Engineer: This site on Alistipes serine acetyltransferase mixes small hydrophobic side chains with glycine backbone and charged loops. How can a nanobody cover the greasy parts while satisfying the polar groups beside them? Numbering is sequential along each chain, with no antibody scheme.

Target: MICLDVMGAFARIFRNVFLARNSSLKFIFWFRCCKSNNRVIRTFAKIQRVRLTRKYGVQISEMCTIGPGLELPHCLPIVVHYNAKIGKNCTLHQFVTIGGNGRGKAPIIGDNCFVGAGAVIIGDIKIGNNVTVGANAVVTKDVPDNATVGGVPAKILHYNYPGMFIKNPI

Starting nanobody: EVQLVESGGGLVQTGGSLRLSCTASGSTFGFHIMGWYRQVPGTQYELVAGIFNGGRLGYEDSVKGRFTISRDNAKNTLYLQMNSLKPEDTGMYYCAGFTRGKATLSWGQGTQVTVSS

Structure prediction before any mutation:
């Protein structure tokens, strides 16, 4: 017997995508559907993703590899290079730029990372797991696991609270 | 299409000064994030100085207080004033930035800076 408890999770997702005002979940839903095995669904999803990119300024192409659990706390402009790789359970705040090096390489970001509002991550660099990037930080060098970085250019501030701001890990 | 052209490099004695220029060719100098990178032999490219969102300036610690980044929008030119040069500042200096709507750096060809002891 299929229980309504399973439907509770699906009903919440459906409500947030189609009925509610959560623009970030709507964008993420269509972004994920761009990888569907069904050609009709993929085509429709790409149209919807592009429409929402134009509406909200969230420039995350379906070419990006982004693990499950992505959170966009504010559905406001974000720019992510199409070759960027982002692990699971990451949070990207508004006005973040994840930019490539101009030679086809882009940042590789690990799991459980928090990227604060206005942060810039540039180049052929690796960001480890459980990293916190402070608001408006400019990261141009590799960041080891568990670090908190801040400033322009970013420096390691401490390792004290790895993953502290990741609220809903999967 | 925007092309970046650096100039002002050269040979200088320790303690000397150079002023690097980066001129955008094309229709619009539309960089919203821009800076100077250098490649010191045997190292990766490093950001030396940058102008970021809101006009925030950032400098690598090793050049802070000695280098000054600035821009002249009327001339479509980005500058790097380099004072109190050290042999460690020797390298190829590149102008780079993000143009409107891109997430990929556009790079100039570079200008050589050599600081003799």
């Amino acid at each position: 017997m299929i229980c309504l408890d399973v439907m509770g999770a699906f009903a919440r997702i459906f409500r947030n995508v189609f009925l509610a005002r959560n623009s970030s979940l709507k964008f993420i839903f269509w972004f994920r559907c761009c990888k569907s095995n069904n050609r009709v669904i993929r085509t429709f999803a790409k149209i919807q993703r592009v429409r929402l990119t134009r509406k909200y300024g969230v420039q995350i192409s379906e070419m990006c590899t982004i693990g499950p659990g992505l959170e966009l706390p504010h559905c406001l402009p974000i720019v992510v290079h199409y070759n960027a790789k982002i692990g699971k359970n990451c949070t990207l705040h508004q006005f973040v730029t994840i930019g490539g090096n101009g030679r086809g390489k882009a940042p590789i970001i690990g799991d459980n990372c928090f990227v604060g509002a206005g942060a810039v991550i540039i180049g052929d660099i690796k960001i480890g797991n459980n990293v916190t990037v402070g608001a408006n930080a400019v990261v141009t060098k590799d960041v080891p696991d568990n670090a908190t970085v801040g400033g322009v250019p970013a420096k390691i501030l401490h390792y004290n609270y790895p993953g502290m701001f990741i609220k809903n890990p999967i | 299409e925007v092309q970046l052209v650096e100039s002002g490099g050269g040979l200088v004695q320790t303690g000397g000064s150079l002023r690097l220029s980066c001129t955008a060719s094309g229709s619009t100098f539309g960089f919203h994030i821009m800076g100077w990178y250098r490649q010191v032999p045997g190292t990766q490219y490093e950001l030396v100085a940058g102008i970021f969102n809101g006009g925030r300036l950032g400098y690598e610690d090793s050049v802070k207080g000695r280098f000054t980044i600035s821009r002249d929008n009327a001339k479509n030119t980005l500058y790097l004033q380099m004072n109190s040069l050290k042999p460690e500042d020797t390298g190829m200096y590149y102008c780079a930035g993000f143009t409107r709507g891109k997430a990929t750096l556009s790079w100039g060809q570079g200008t050589q800076v050599t600081v003799s002891s």

Analyst: Every structure and binding outcome here comes from computational prediction, not measurement. Initially, the binder's CDR3 pairs its backbone with target G100, CDR2 covers target V138 and V152, and framework carboxylates meet target K141 and K155. Each step modifies the incumbent, the best design so far.

Engineer: What about the binder replacements R56M and T104M? R56, in CDR2, hydrogen-bonds to the target's N136 backbone, and T104, in CDR3, to target H81.

Analyst: Predicted binding is reduced. M56 rests on target V152, and M104 on target H81, G100 and G102. That packing probably fails to repay the lost hydrogen bonds.

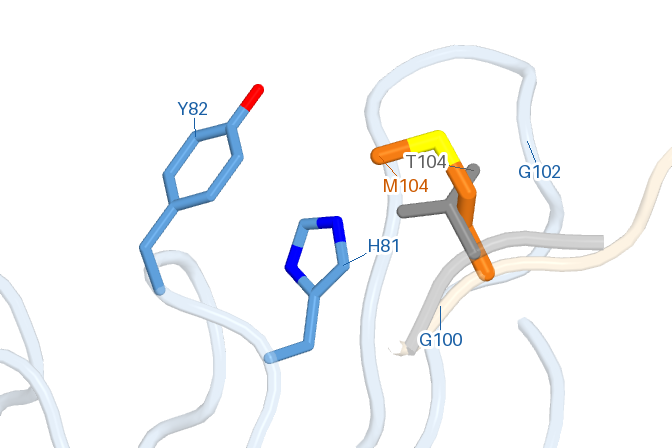
T104M beside target H81, G100 and G102, with the old side chain gray, the new one orange and target residues blue. In every panel, a dashed line is a polar contact in that particular model; some don't hold up in repeat predictions, and the text doesn't count them.

Engineer: And G58L with L105H? Binder G58 grazes target V152 and P153, while L105 pairs backbones with target G100 and lies against N101 and I122.

Analyst: The predicted effect is strongly negative, and no reliable pose emerges. Leucine may crowd CDR2, or polar histidine may suit target I122 poorly.

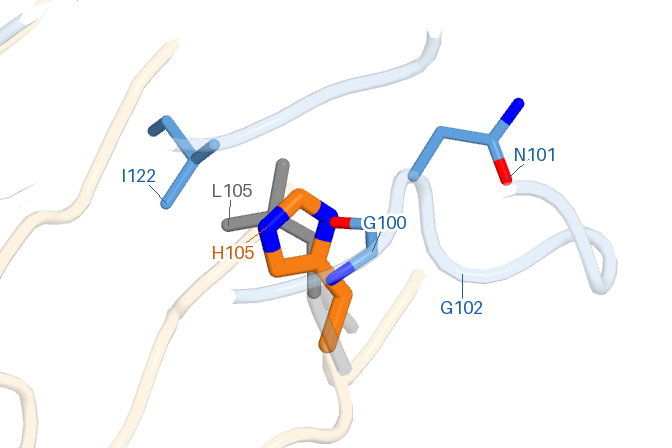
L105H beside target G100, N101 and I122.

Engineer: How do R56H and F98I fare? R56 bonds to target N136, and CDR3's F98 covers target G99 and I122.

Analyst: Predicted binding is essentially unchanged, so the incumbent stays. H56 has no stable partner and I98 keeps only target I122, but binder N53 gains a hydrogen bond to the target's G118 backbone, which may compensate.

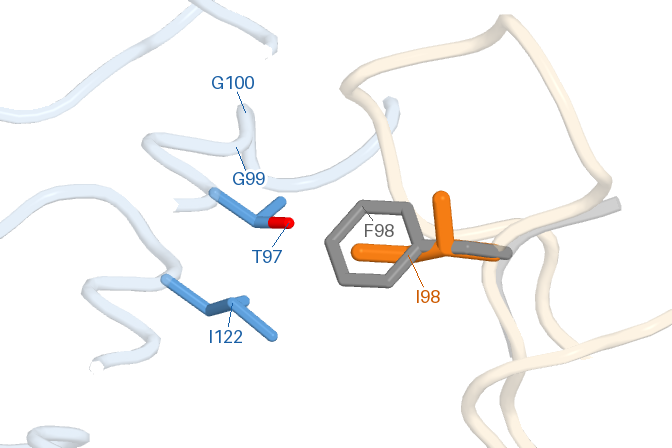
F98I beside target T97, G99 and I122.

Engineer: What of I33L with T104S? I33, in CDR1, touches target V120, while T104 bonds to target H81 and leans on G102.

Analyst: Predicted binding is improved, and both replacements enter the incumbent. L33 meets target V138, while S104 keeps the bond and contacts target G100. In the framework, Y37 reaches target T140, L47 reaches target P153, and Q44 hydrogen-bonds to target D142. The nanobody may sit more snugly, though neither replacement is isolated.

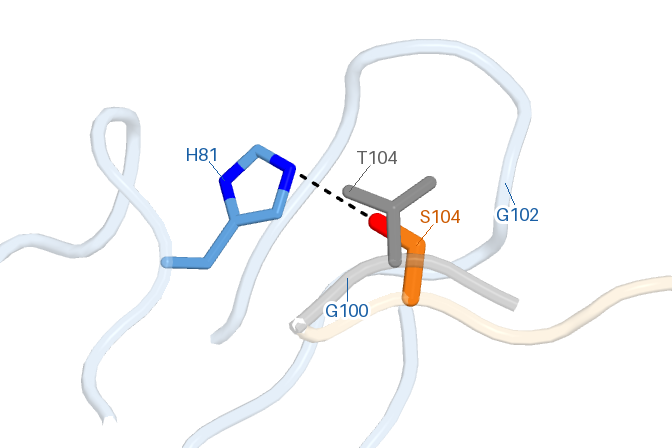
T104S beside target H81, G100 and G102.

Engineer: And R56L with L105D? R56 now only brushes target N136 and V152, while L105 still engages target G100, N101 and I122.

Analyst: This is expected to be a much weaker binder, with no dependable placement. Burying a carboxylate against target I122 is a plausible cost.

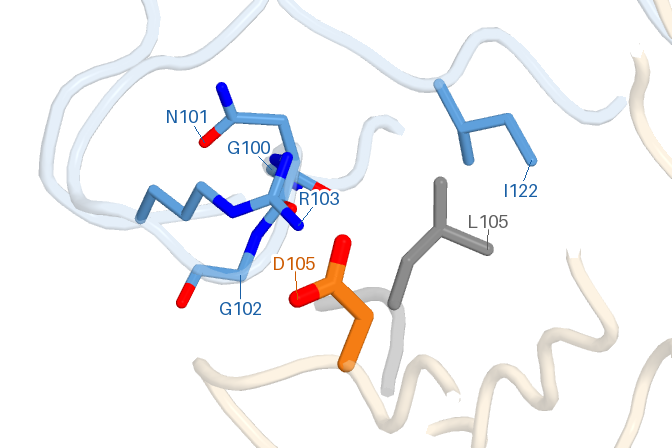
L105D laid onto the earlier pose, near target G100, N101 and I122.

Engineer: Suppose G58, beside target V152 and P153, and L105, against target N101 and I122, take G58R and L105I?

Analyst: Predicted binding is greatly reduced, and the pose is uncertain. Arginine may not fit where glycine sits, and isoleucine's branching near the backbone could disturb CDR3.

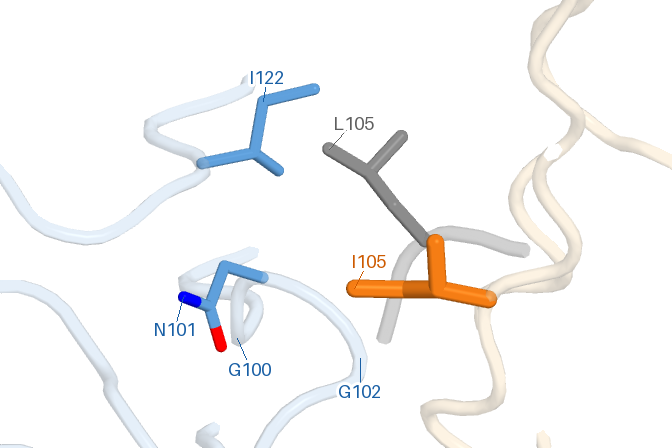
L105I laid onto the earlier pose, near target G100, N101 and I122.

Engineer: What do F52V and S104Y do? CDR2's F52 covers target V138 and V152, and S104 bonds to target H81.

Analyst: The pair is predicted to be very harmful, leaving no trustworthy complex. Valine probably underfills the hydrophobic patch, while tyrosine may be too large for serine's place.

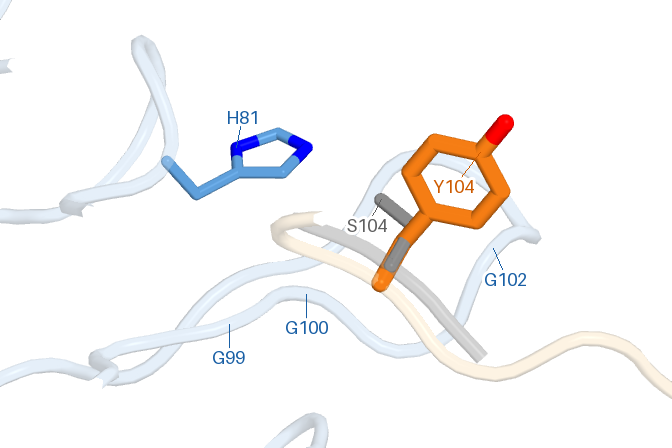
S104Y beside target H81, G100 and G102.

Engineer: How about G58S and A103P? G58 skims target V152 and P153, while CDR3's A103 touches target H81 and pairs backbones with G100.

Analyst: The predicted effect is strongly negative. P103 keeps those contacts and adds target Y82, and S58 meets target V152. Despite some gains elsewhere, binder L33, Y37 and Q44 lose their contacts with target V138, T140 and D142, suggesting a shifted nanobody.

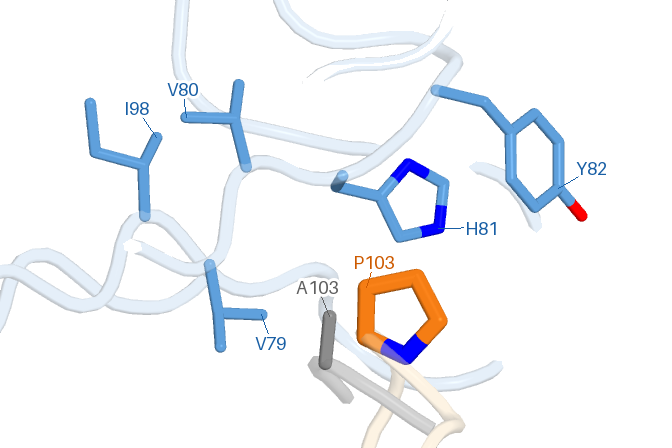
A103P beside target V79, H81 and Y82.

Engineer: And G58T with Y59S? G58 lies lightly against target V152, whose backbone hydrogen-bonds to that of binder Y59.

Analyst: Predicted binding is sharply reduced, without a credible pose. Serine can make the same backbone bond, but added bulk at 58 or loss of the tyrosine ring may misalign it.

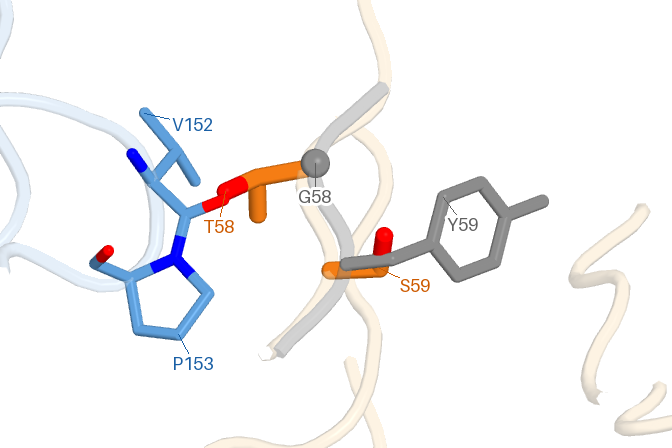
G58T and Y59S laid onto the earlier pose, near target V152 and P153.

Engineer: What follows from L33R and S104T? L33 touches target V138, and S104 bonds to target H81.

Analyst: This is expected to be a far weaker binder. T104 keeps the bond, while R33 trades hydrophobic packing for a hydrogen bond to target T97. Binder Y37 loses target T140, and Y59 its backbone bond. The long, charged arginine may displace that face.

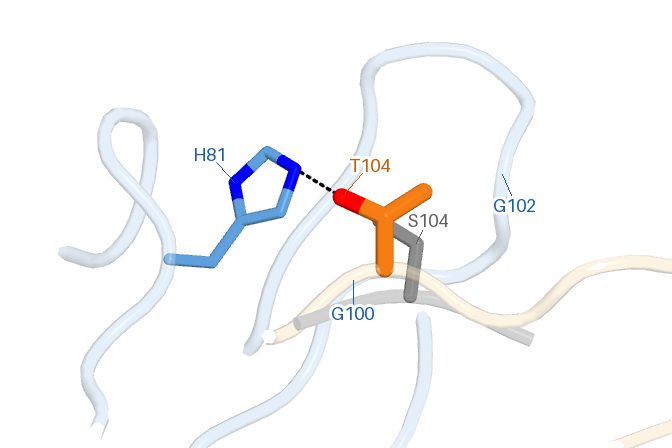
S104T beside target H81, G100 and G102.

Engineer: What about F52Y and Y59P? F52 sits on target V138 and V152, and Y59 pairs backbones with the latter.

Analyst: They are predicted to be very harmful, and no clear binding mode remains. Proline lacks a backbone NH to donate, and tyrosine's hydroxyl may be unwelcome among valines. Either could be responsible.

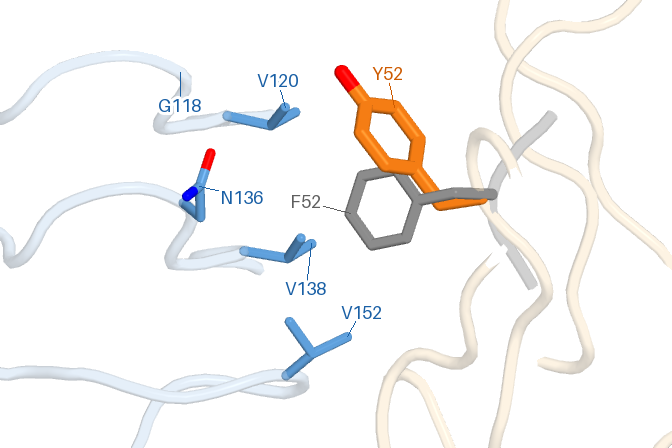
F52Y laid onto the earlier pose, near target V138 and V152.

Engineer: And R56K with L105I? R56 grazes target N136 and V152, while L105 engages target G100, N101 and I122.

Analyst: Predicted binding is greatly reduced. I105 keeps leucine's partners and K56 rests on target V152, so local contacts don't explain it. Binder L33, Y37 and L47 lose packing, perhaps because a small shape change tilts the nanobody.

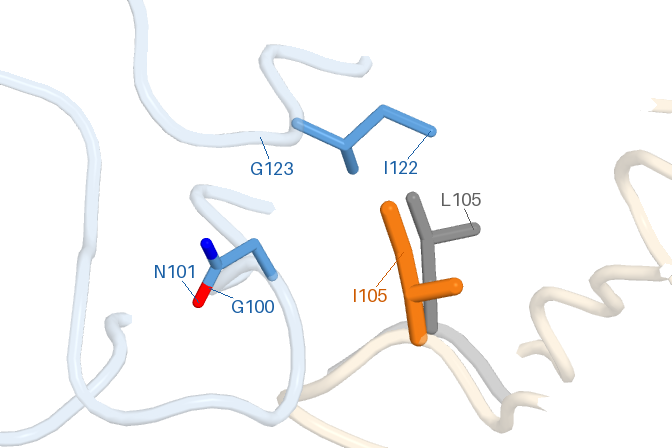
L105I beside target G100, N101 and I122.

Engineer: How do N53R and S104T fare? N53, in CDR2, has no consistent partner, and S104 bonds to target H81.

Analyst: The pair is predicted to be harmless, and the incumbent stays. R53 remains unengaged, T104 bonds to the target's G102 backbone, and binder R100 reaches target F95. Threonine seems tolerable, which points toward L33R as the trouble in the earlier pairing.

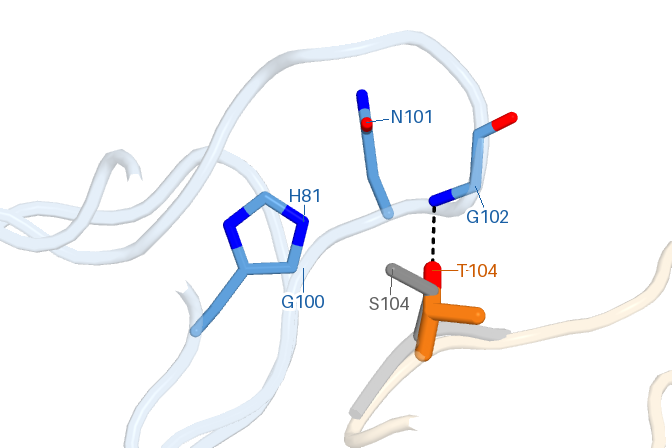
S104T beside target H81, G100 and G102.

Engineer: What of F98Y and A103W? F98 spans target T97, G99 and I122, and A103 meets target H81 and G100.

Analyst: The predicted effect is strongly negative, with the placement unresolved. Tryptophan may obstruct the backbone pairing, or tyrosine may bury an unsatisfied hydroxyl.

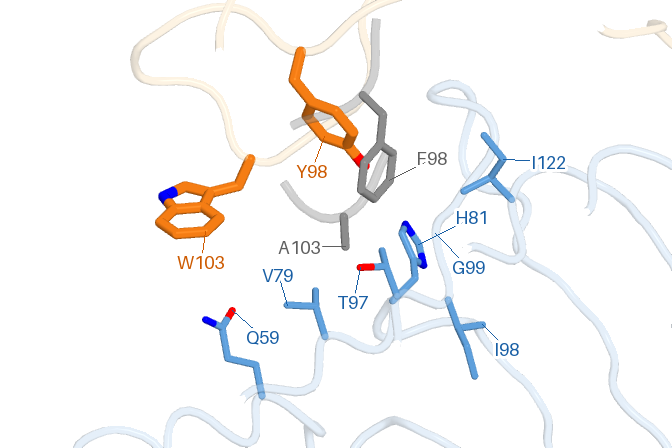
A103W and F98Y laid onto the earlier pose, near target H81, T97, G99 and I122.

Engineer: And R56T with F98G? R56 brushes target N136 and V152, while F98's ring covers target T97, G99 and I122.

Analyst: This is expected to be a much weaker binder. T56 only skims target V152 and P153, G98 holds nothing steadily, and binder L33, L47 and Y59 lose contacts. Since isoleucine at 98 appears tolerated in the starting design, missing hydrophobic bulk is a likely cause.

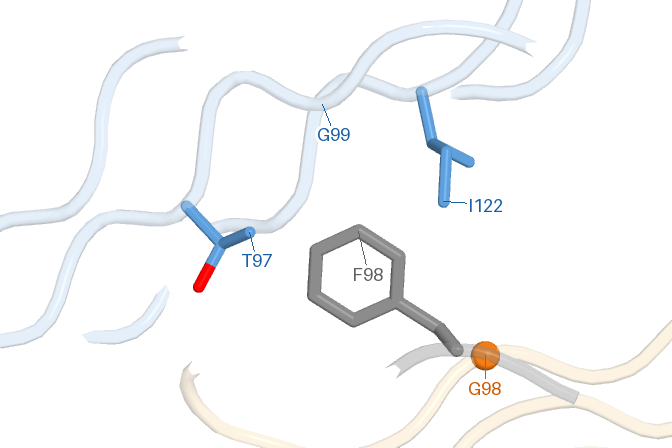
F98G beside target T97, G99 and I122.

Engineer: What about G58I and A103S? G58 borders target V152 and P153, and A103 contacts target H81 and G100.

Analyst: Predicted binding is sharply reduced, and no convincing pose appears. Every replacement of G58 accompanies a large predicted loss, suggesting tight space or a backbone shape that needs glycine, though none comes alone.

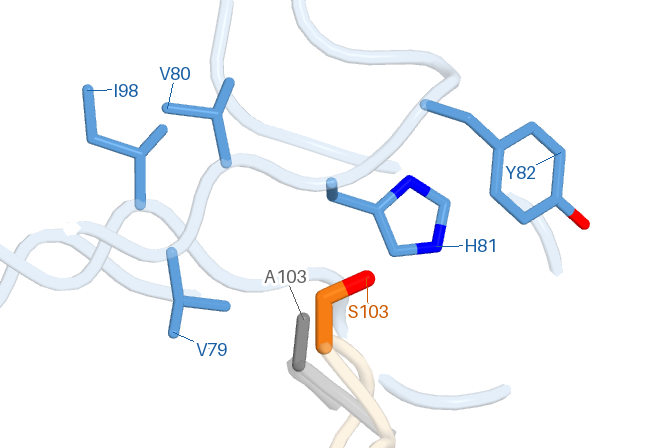
A103S beside target V79, H81 and Y82.

Engineer: How do F29S and H32Y, both in CDR1, fare? F29 has no lasting target contact, and H32 just reaches target V120.

Analyst: The pair is predicted to be helpful and joins the incumbent. S29 stays unengaged, while Y32 lightly touches target T97, G118 and V120. Such faint contacts don't explain the gain, although a change in CDR1's shape might.

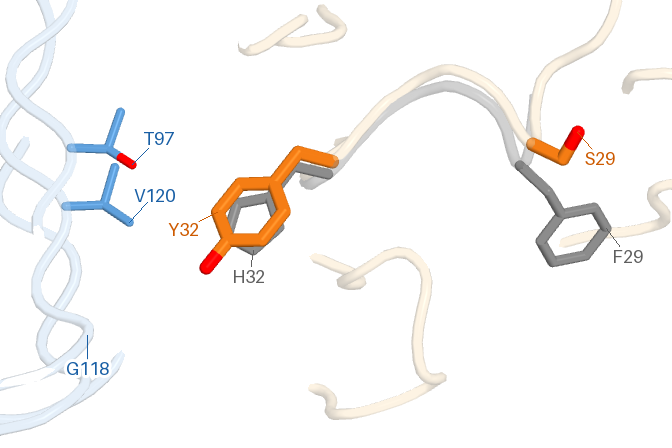
H32Y and F29S with target T97, G118 and V120.

Engineer: Which design is best overall?

Analyst: The one carrying F29S, H32Y, I33L and T104S. It is expected to be a much stronger binder than the start, and its interface is confidently modelled.

Its sequence: EVQLVESGGGLVQTGGSLRLSCTASGSTSGFYLMGWYRQVPGTQYELVAGIFNGGRLGYEDSVKGRFTISRDNAKNTLYLQMNSLKPEDTGMYYCAGFTRGKASLSWGQGTQVTVSS

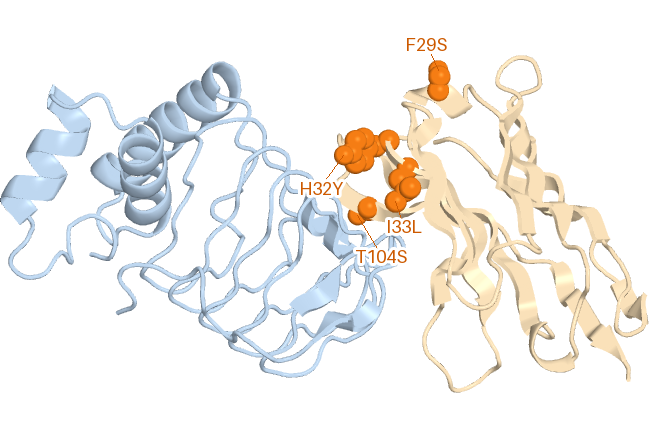
The whole final complex, with the target pale blue, the binder pale orange and side chains that differ from the start as orange spheres.

Engineer: So what does this target want from a binder?

Analyst: The predictions favor a CDR3 that pairs backbones with target G100 through binder A103 and L105. That seems to call for alanine at 103, a small hydroxyl side chain at 104 near target H81, and leucine at 105 with hydrophobic bulk at 98 against target I122.

In CDR2, they favor F52 over target V138 and V152, glycine at 58, and Y59's backbone bond. The framework contributes too, with Y37 and L47 on target T140, Q44 bonded to target D142, and D61 salt-bridged to target K155. In CDR1, they favor S29 and Y32 together, alongside L33.

They disfavor any side chain tried at binder 58, charge at 33 or 105, large residues at 103 or 104, and glycine at 98. Because replacements come in pairs, each of these is an inference. Even conservative replacements that keep their local contacts can cost packing elsewhere, so judge the whole interface.